# Mutations in a minibinder against a DUF3168 domain-containing protein

Target, a DUF3168 domain-containing protein from Rhodospirillales: MSPDASLAVQGAVFALLAADSGLGALIGPRLHDRRPEGAGFPHVVIGEASCLPDDSCTRAGQVHVLTLHAWSRYRGRAEAKRILAAMTAALHRQVPVLGGAHACVQARVTYGAVLDDGDGVTTHGVLRLRVVTEAITPHTT

Starting minibinder, 81 residues: GPYSEEEIEDLLDDLDFLVPFPEVREEIAAGLSPEQREKFERLLRYKDAVESGELSLEELAENGEEFEKLLDEVIRMIIAQ

Here is the predicted structure of the unmutated complex.
Amino acid sequence: MSPDASLAVQGAVFALLAADSGLGALIGPRLHDRRPEGAGFPHVVIGEASCLPDDSCTRAGQVHVLTLHAWSRYRGRAEAKRILAAMTAALHRQVPVLGGAHACVQARVTYGAVLDDGDGVTTHGVLRLRVVTEAITPHTT
Amino acid sequence: GPYSEEEIEDLLDDLDFLVPFPEVREEIAAGLSPEQREKFERLLRYKDAVESGELSLEELAENGEEFEKLLDEVIRMIIAQ
Repeated sequence: MSPDASLAVQGAVFALLAADSGLGALIGPRLHDRRPEGAGFPHVVIGEASCLPDDSCTRAGQVHVLTLHAWSRYRGRAEAKRILAAMTAALHRQVPVLGGAHACVQARVTYGAVLDDGDGVTTHGVLRLRVVTEAITPHTT
Repeated sequence: GPYSEEEIEDLLDDLDFLVPFPEVREEIAAGLSPEQREKFERLLRYKDAVESGELSLEELAENGEEFEKLLDEVIRMIIAQ
């Protein structure tokens, strides 16, 4: 069974965001891997992730796509934009240690977007992150 | 009515987040239909014209409603991929 890096990637992304002082100043402890019922604002959710094999590599690899969400109720869009910028600074071109049988080759922010949430008061920020991983070749025999 | 400079600056910031790095332009365009790509490229022309100084914030504000509608439409297309 080839180990899937998805859990390690999510853990590394969470750790990078949780450790970032700029993001912490904006959202406090309100970083989640699943949006809690009645979440306070602003907050960030590490949302949907998908993973595909990366057959272009000479070693076994995967491409992970993560969608990160920010939710804000500050008037205007400035708070959501500051949160997206802080997440980008924390994640773009980082090479975190994943541990176990996986290495991160590259983490890259591909785009960000700010939308009204449709309730007239909430701003929704979206950040798309691409993470390339490869398996660490076992040292055998 | 006309958009304020602050409103236009906010919309331009939204576009900067959508295309945060030059290499993203072609990656985004590759995922769009020909009709969607034309709209995306029209947005990029506004961005490039403002950055070069060929278009002022006041001039863009005179077309602010059209710009905002185009931006929102393109954002939703990209996120839907």

The target site combines a helix bearing Arg77, Lys81 and Leu84 with strands bearing Thr110, Tyr111, Gly112, Ala113 and Leu115, bordered by further arginines. The binder meets it with helices 1, 2 and 4 and the loop after helix 1.

All structures and outcomes here are computed rather than measured, and real binding may differ. Each design mutates the parent, meaning the best binder so far.

## D72Q+I79L

In helix 4, binder Ile79 rests against target Ala113 and Leu115, while Asp72 has no lasting contact. Predicted affinity falls sharply, and the binder cannot be placed reliably. Leucine is hydrophobic too but branches differently, so shape may matter, although either mutation could be responsible.

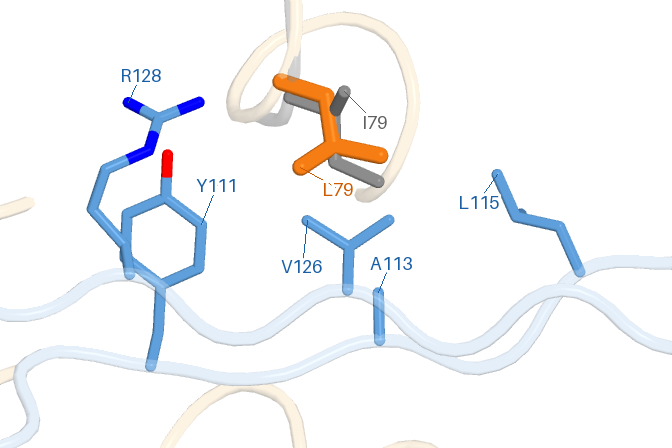
I79L, with the old side chain in gray, the new in orange, and target residues including Ala113 and Leu115 in blue. Dashes in these pictures mark polar contacts in a single prediction; only those that persist from model to model count as bonds in the text.

## E27D+R76L

Binder Glu27 in helix 2 forms a salt bridge with target Arg108, and Arg76 in helix 4 grazes target Leu115. The pair lowers predicted affinity and leaves the binding mode uncertain. The cost of shortening the acid cannot be separated from that of replacing the arginine.

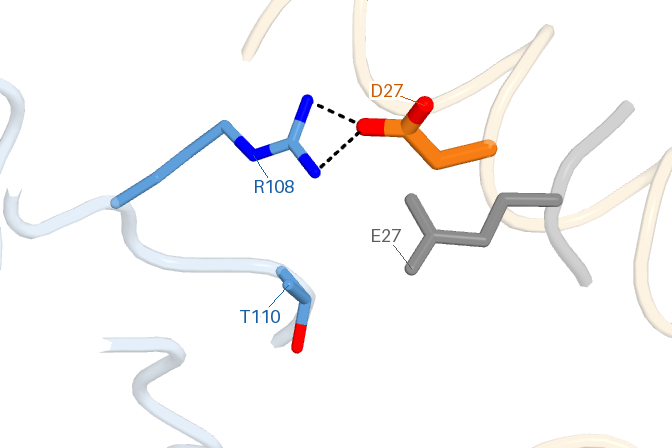
E27D beside target Arg108 and Thr110.

## F17M+I78Q

Binder Phe17 in helix 1 lies against target Lys81, Leu84 and Ala85 and shares a backbone hydrogen bond with Gly112. Binder Ile78 in helix 4 contacts target Tyr111. Predicted affinity falls, with no dependable model of the complex. Losing a ring and making a hydrophobic position polar could each weaken packing.

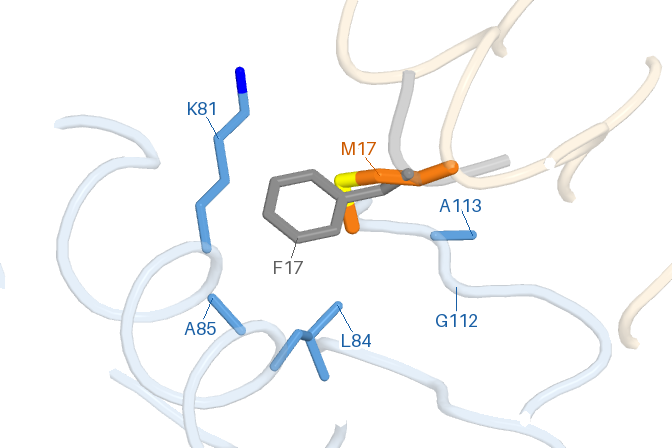
F17M near target Lys81, Leu84, Ala85 and Gly112.

## F17I+E27A

This design replaces the same helix-facing ring with a branched side chain and removes the acid paired with target Arg108. Predicted affinity is essentially unchanged, and the parent stays. Binder Ile17 keeps target Lys81 and the Gly112 hydrogen bond, while Ala27 makes no lasting contact. Both ring and salt bridge appear dispensable here, unless the mutations offset each other.

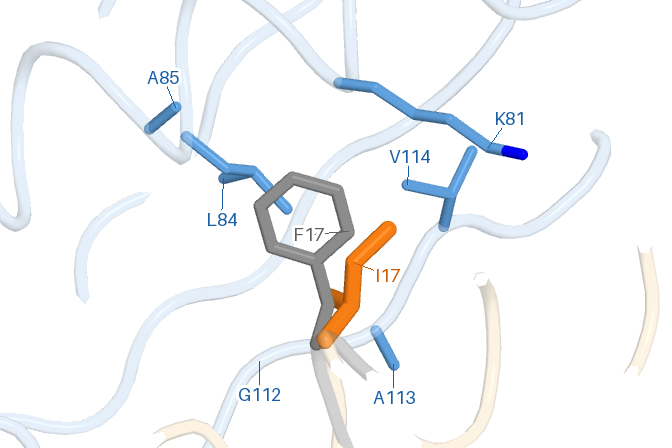
F17I near target Lys81, Leu84 and Gly112.

## D13W+I79M

Binder Asp13 in helix 1 touches target Lys81, and binder Ile79 touches target Ala113 and Leu115. A large fall in predicted affinity follows, and the new contacts are unresolved. A bulky ring replacing an acid beside lysine may be unfavorable, as may a more flexible side chain at 79.

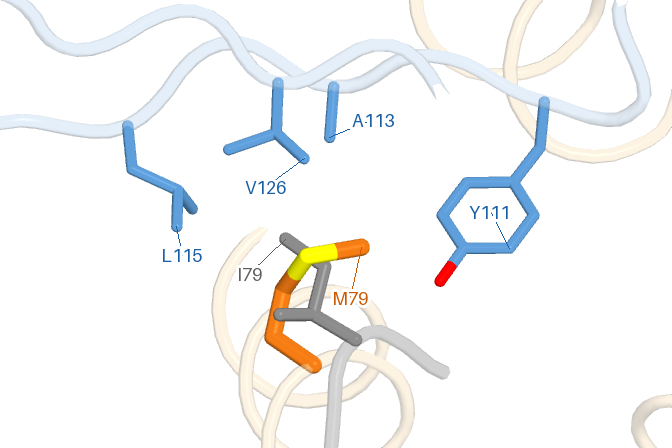
I79M facing target Tyr111, Ala113, Leu115 and Val126.

## L18F+P20Q

In the binder loop, Leu18 shares a backbone hydrogen bond with target Gly112, and Pro20 sits against target Thr110 and Tyr111. Predicted affinity rises, and this design becomes the parent.

Phe18 now lies against target Tyr111 and Ala113, whereas Gln20 has no steady partner. Binder Phe21 gains target Val109, Ile75 gains target Ala113, and Arg76 hydrogen-bonds to the target Asp116 backbone. Binder Asp13 and Phe17 lose their packing against target Lys81, and Phe17 loses its backbone hydrogen bond. The binder may be settling toward the strands, through the added ring, the removal of proline's constraint, or both.

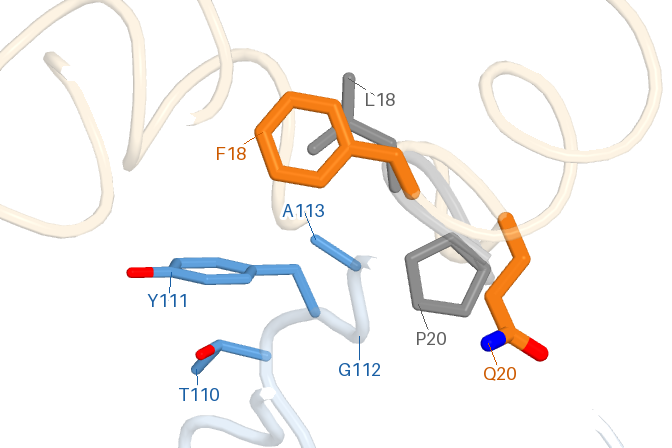
L18F+P20Q along target Thr110, Tyr111, Gly112 and Ala113.

## V24D

Binder Val24 in helix 2 contacts target Thr110. With aspartate there, predicted affinity falls steeply and no reliable complex emerges. In this parent, the carboxylate may fail to recover the cost of shedding water at the interface.

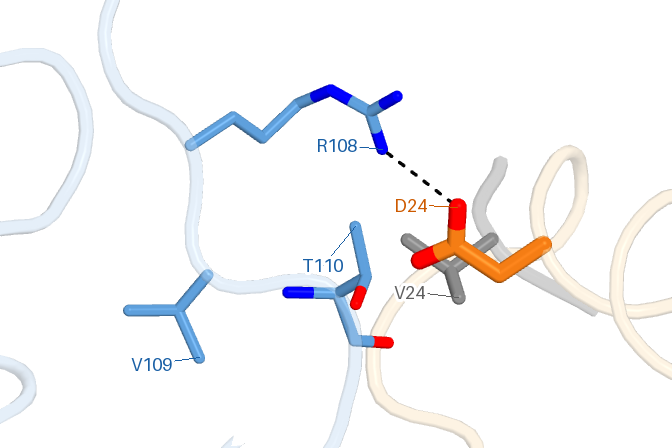
V24D beside target Arg108, Val109 and Thr110.

## D14E+E27D

Binder Asp14 in helix 1 forms salt bridges with target Arg77 and Lys81, as Glu27 does with target Arg108 and Arg130. Predicted affinity falls far below the parent's, and placement is uncertain. Both charges are preserved, which suggests that side-chain length matters at one or both positions.

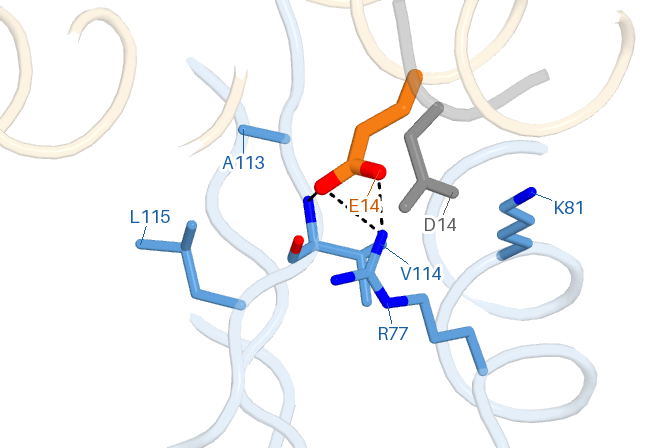
D14E near target Arg77 and Lys81.

## I79E

Binder Ile79 now contacts target Tyr111 and Val126, with a backbone hydrogen bond to Arg128. Glutamate brings a large fall in predicted affinity and no trustworthy pose. Despite the nearby arginine, this patch probably needs a nonpolar side chain.

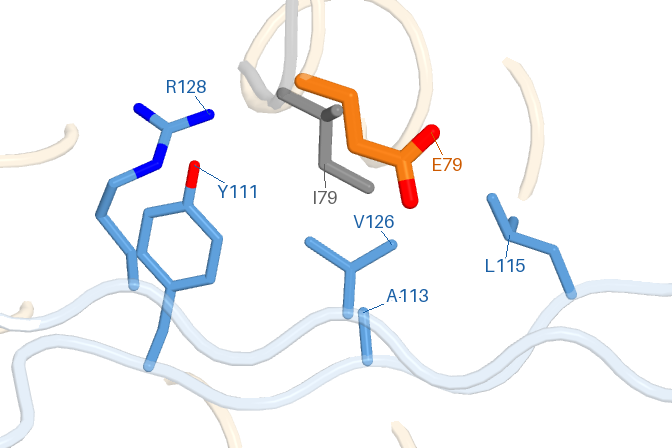
I79E laid onto the earlier design's pose, near target Tyr111, Val126 and Arg128.

## I78M

Binder Ile78 leans on target Tyr111. Predicted affinity rises with methionine, which is carried forward. Met78 keeps that packing and adds a backbone hydrogen bond to the tyrosine. Binder Glu27 gains target Thr110, while Ile79 loses target Tyr111. A flexible, unbranched side chain may fit the ring better while remaining hydrophobic.

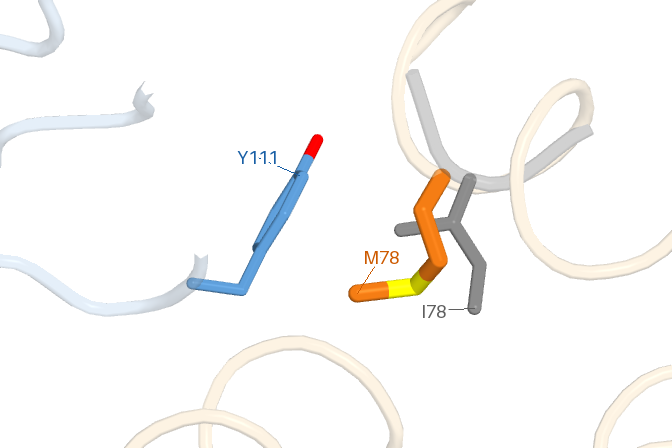
I78M against target Tyr111.

## F21M

Phe21 in the binder loop touches target Thr88, His92 and Val109. Predicted affinity falls sharply, leaving the complex poorly defined. Since methionine is also nonpolar, the ring's size or rigidity probably matters.

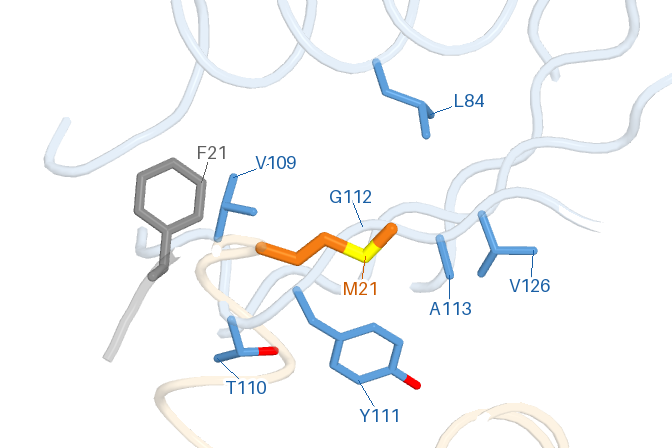
F21M laid onto the earlier design's pose, with target Leu84, Val109 and Tyr111.

## L12E+I79L

Binder Leu12 in helix 1 has no lasting target contact, while Ile79 meets target Val126 and makes a backbone hydrogen bond to Arg128. The result is a steep fall in predicted affinity, without a dependable pose. Altered branching at 79 is again a possible cause, but is not isolated.

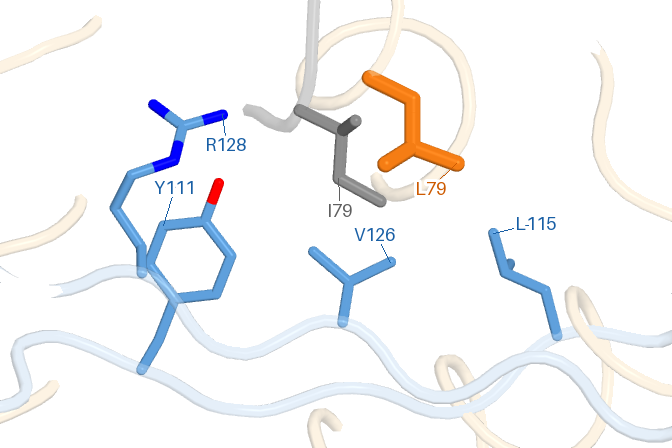
I79L laid onto the earlier design's pose, near target Val126 and Arg128.

## F21E+V24D

Acids replace binder Phe21, which contacts target Thr88, His92 and Val109, and binder Val24, now against target Tyr111. Predicted affinity falls greatly, and no new contacts can be assigned. Charging two nearby nonpolar positions may remove too much packing.

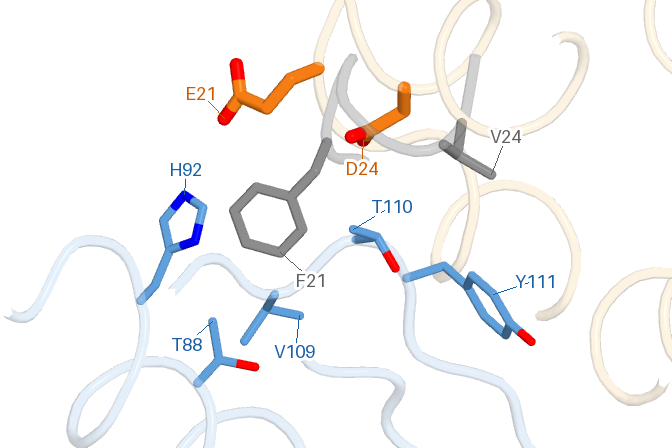
F21E+V24D laid onto the earlier design's pose, by target Thr88, His92, Val109 and Tyr111.

## V24D+L71Y

Binder Val24 touches target Tyr111, whereas Leu71 in helix 4 has no steady target partner. This design shows a large fall in predicted affinity and an uncertain pose. The aspartate may be poorly accommodated in this setting, or the tyrosine may disturb the binder's own packing.

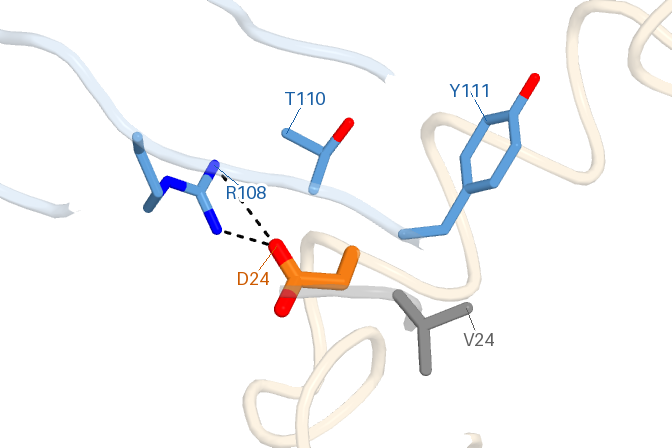
V24D near target Arg108, Thr110 and Tyr111.

## F21E+I79L

These mutations alter the binder's ring beside target His92 and Val109 and its isoleucine against target Val126. Predicted affinity falls sharply, with no reliable placement. Given the F21M result, losing the ring could suffice, though I79L may contribute.

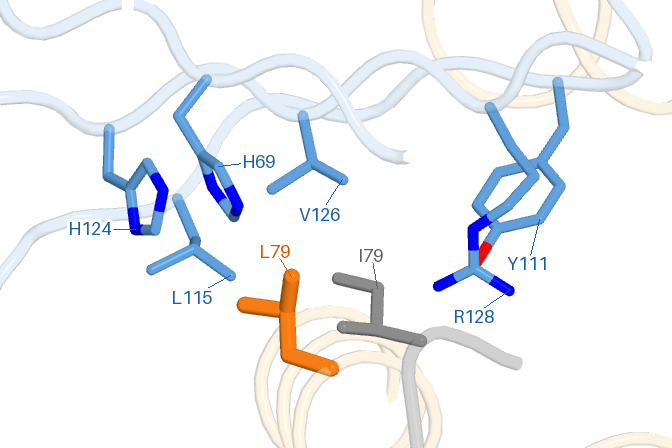
I79L among target Tyr111, Leu115, Val126 and Arg128.

## L12E+V24D

Acids replace binder Leu12, which lacks a steady target contact, and Val24, which lies against target Tyr111. Predicted affinity rises, and both mutations pass into the parent.

Binder Asp24 forms a salt bridge with target Arg108 and touches Thr110. Glu12 has no lasting contact, but its helix neighbors Asp10 and Asp13 gain salt bridges to target Lys81 as binder Asp14 loses its own. Binder Phe18 loses target Tyr111, and Phe21 loses target Thr88.

Each mutation has previously appeared only in designs with much lower predicted affinity, so they seem to depend on context. Glu12 might shift helix 1 so that Asp24 can reach its partner, but the contacts do not establish a mechanism.

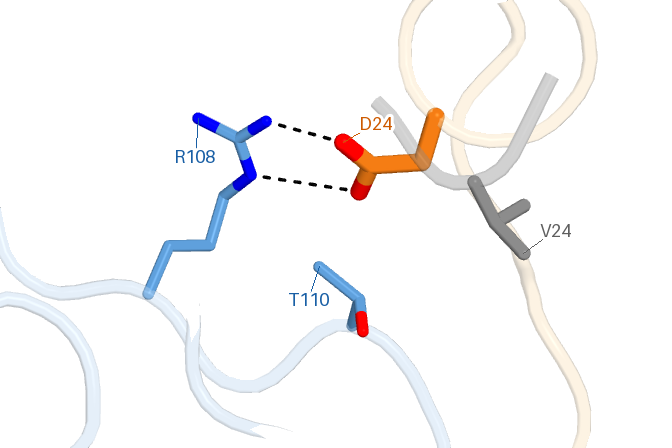
V24D by target Arg108 and Thr110, with the old binder laid onto the new pose.

## E9Q

Binder Glu9 in helix 1 only brushes target Lys81. Predicted affinity holds about level, and the parent is retained. Gln9 remains just as marginal, while binder Asp72 gains contact with target Leu115. This peripheral charge appears to contribute little.

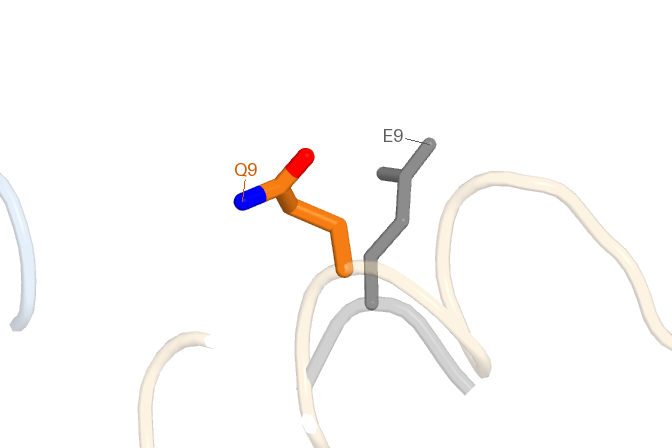
E9Q, with no target residue close enough to be drawn.

## F17H+D72E

In this parent, binder Phe17 contacts target Lys81, Leu84 and Gly112 and again has its backbone hydrogen bond to Gly112. Binder Asp72 grazes target Leu115. Predicted affinity falls steeply, and the pose is unresolved. The more polar histidine may suit this patch poorly, although D72E could share responsibility.

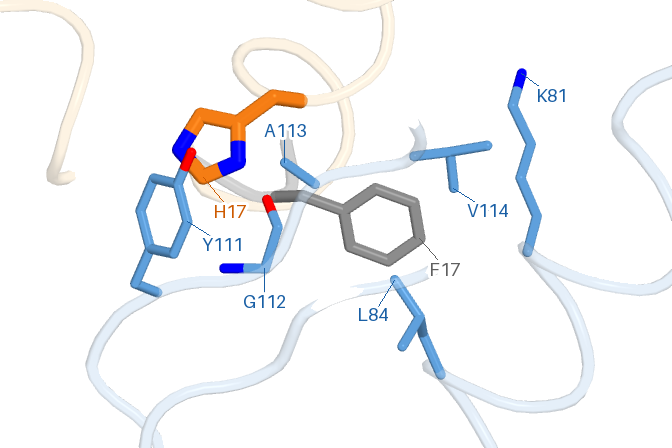
F17H near target Lys81, Leu84 and Gly112.

## L12E+L18F+P20Q+V24D+I78M

The best design carries these mutations, and its predicted affinity is far above that of the start.

Final sequence: GPYSEEEIEDLEDDLDFFVQFPEDREEIAAGLSPEQREKFERLLRYKDAVESGELSLEELAENGEEFEKLLDEVIRMMIAQ

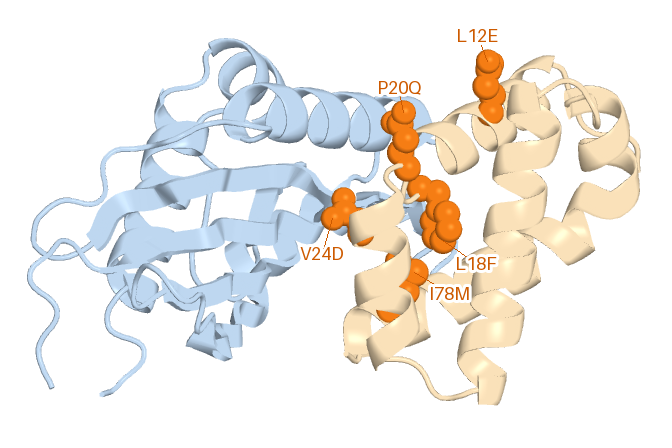
The final complex, with the target in pale blue, the binder in pale orange and side chains that differ from the start as orange spheres.

In this confidently modelled interface, the predictions favor a hydrophobic center with acidic edges. Binder Phe17 spans target Lys81, Leu84 and Gly112, and isoleucine appears tolerable there in the starting background. Binder Ile28, Ile75 and Met78 gather around target Tyr111, with methionine preferred to isoleucine at 78. Binder Ile75 and Arg76 cover target Leu115, Ile79 meets target Val126, and Met78 and Ile79 make backbone hydrogen bonds to target Arg128. In the loop, Phe18 and Gln20 are favored as a pair.

At the edges, binder Asp10 and Asp13 pair with target Lys81, Asp14 with target Arg77, Asp24 with target Arg108, and Glu27 with target Arg130. Asp24 is favored only alongside Glu12.

The predictions argue against assuming that aspartate and glutamate are interchangeable, and against replacing binder Phe21, even though it is not among the final model's main contacts. They also favor keeping Ile79: glutamate there is costly alone, and every design with leucine or methionine there fares much worse, though always with a second mutation.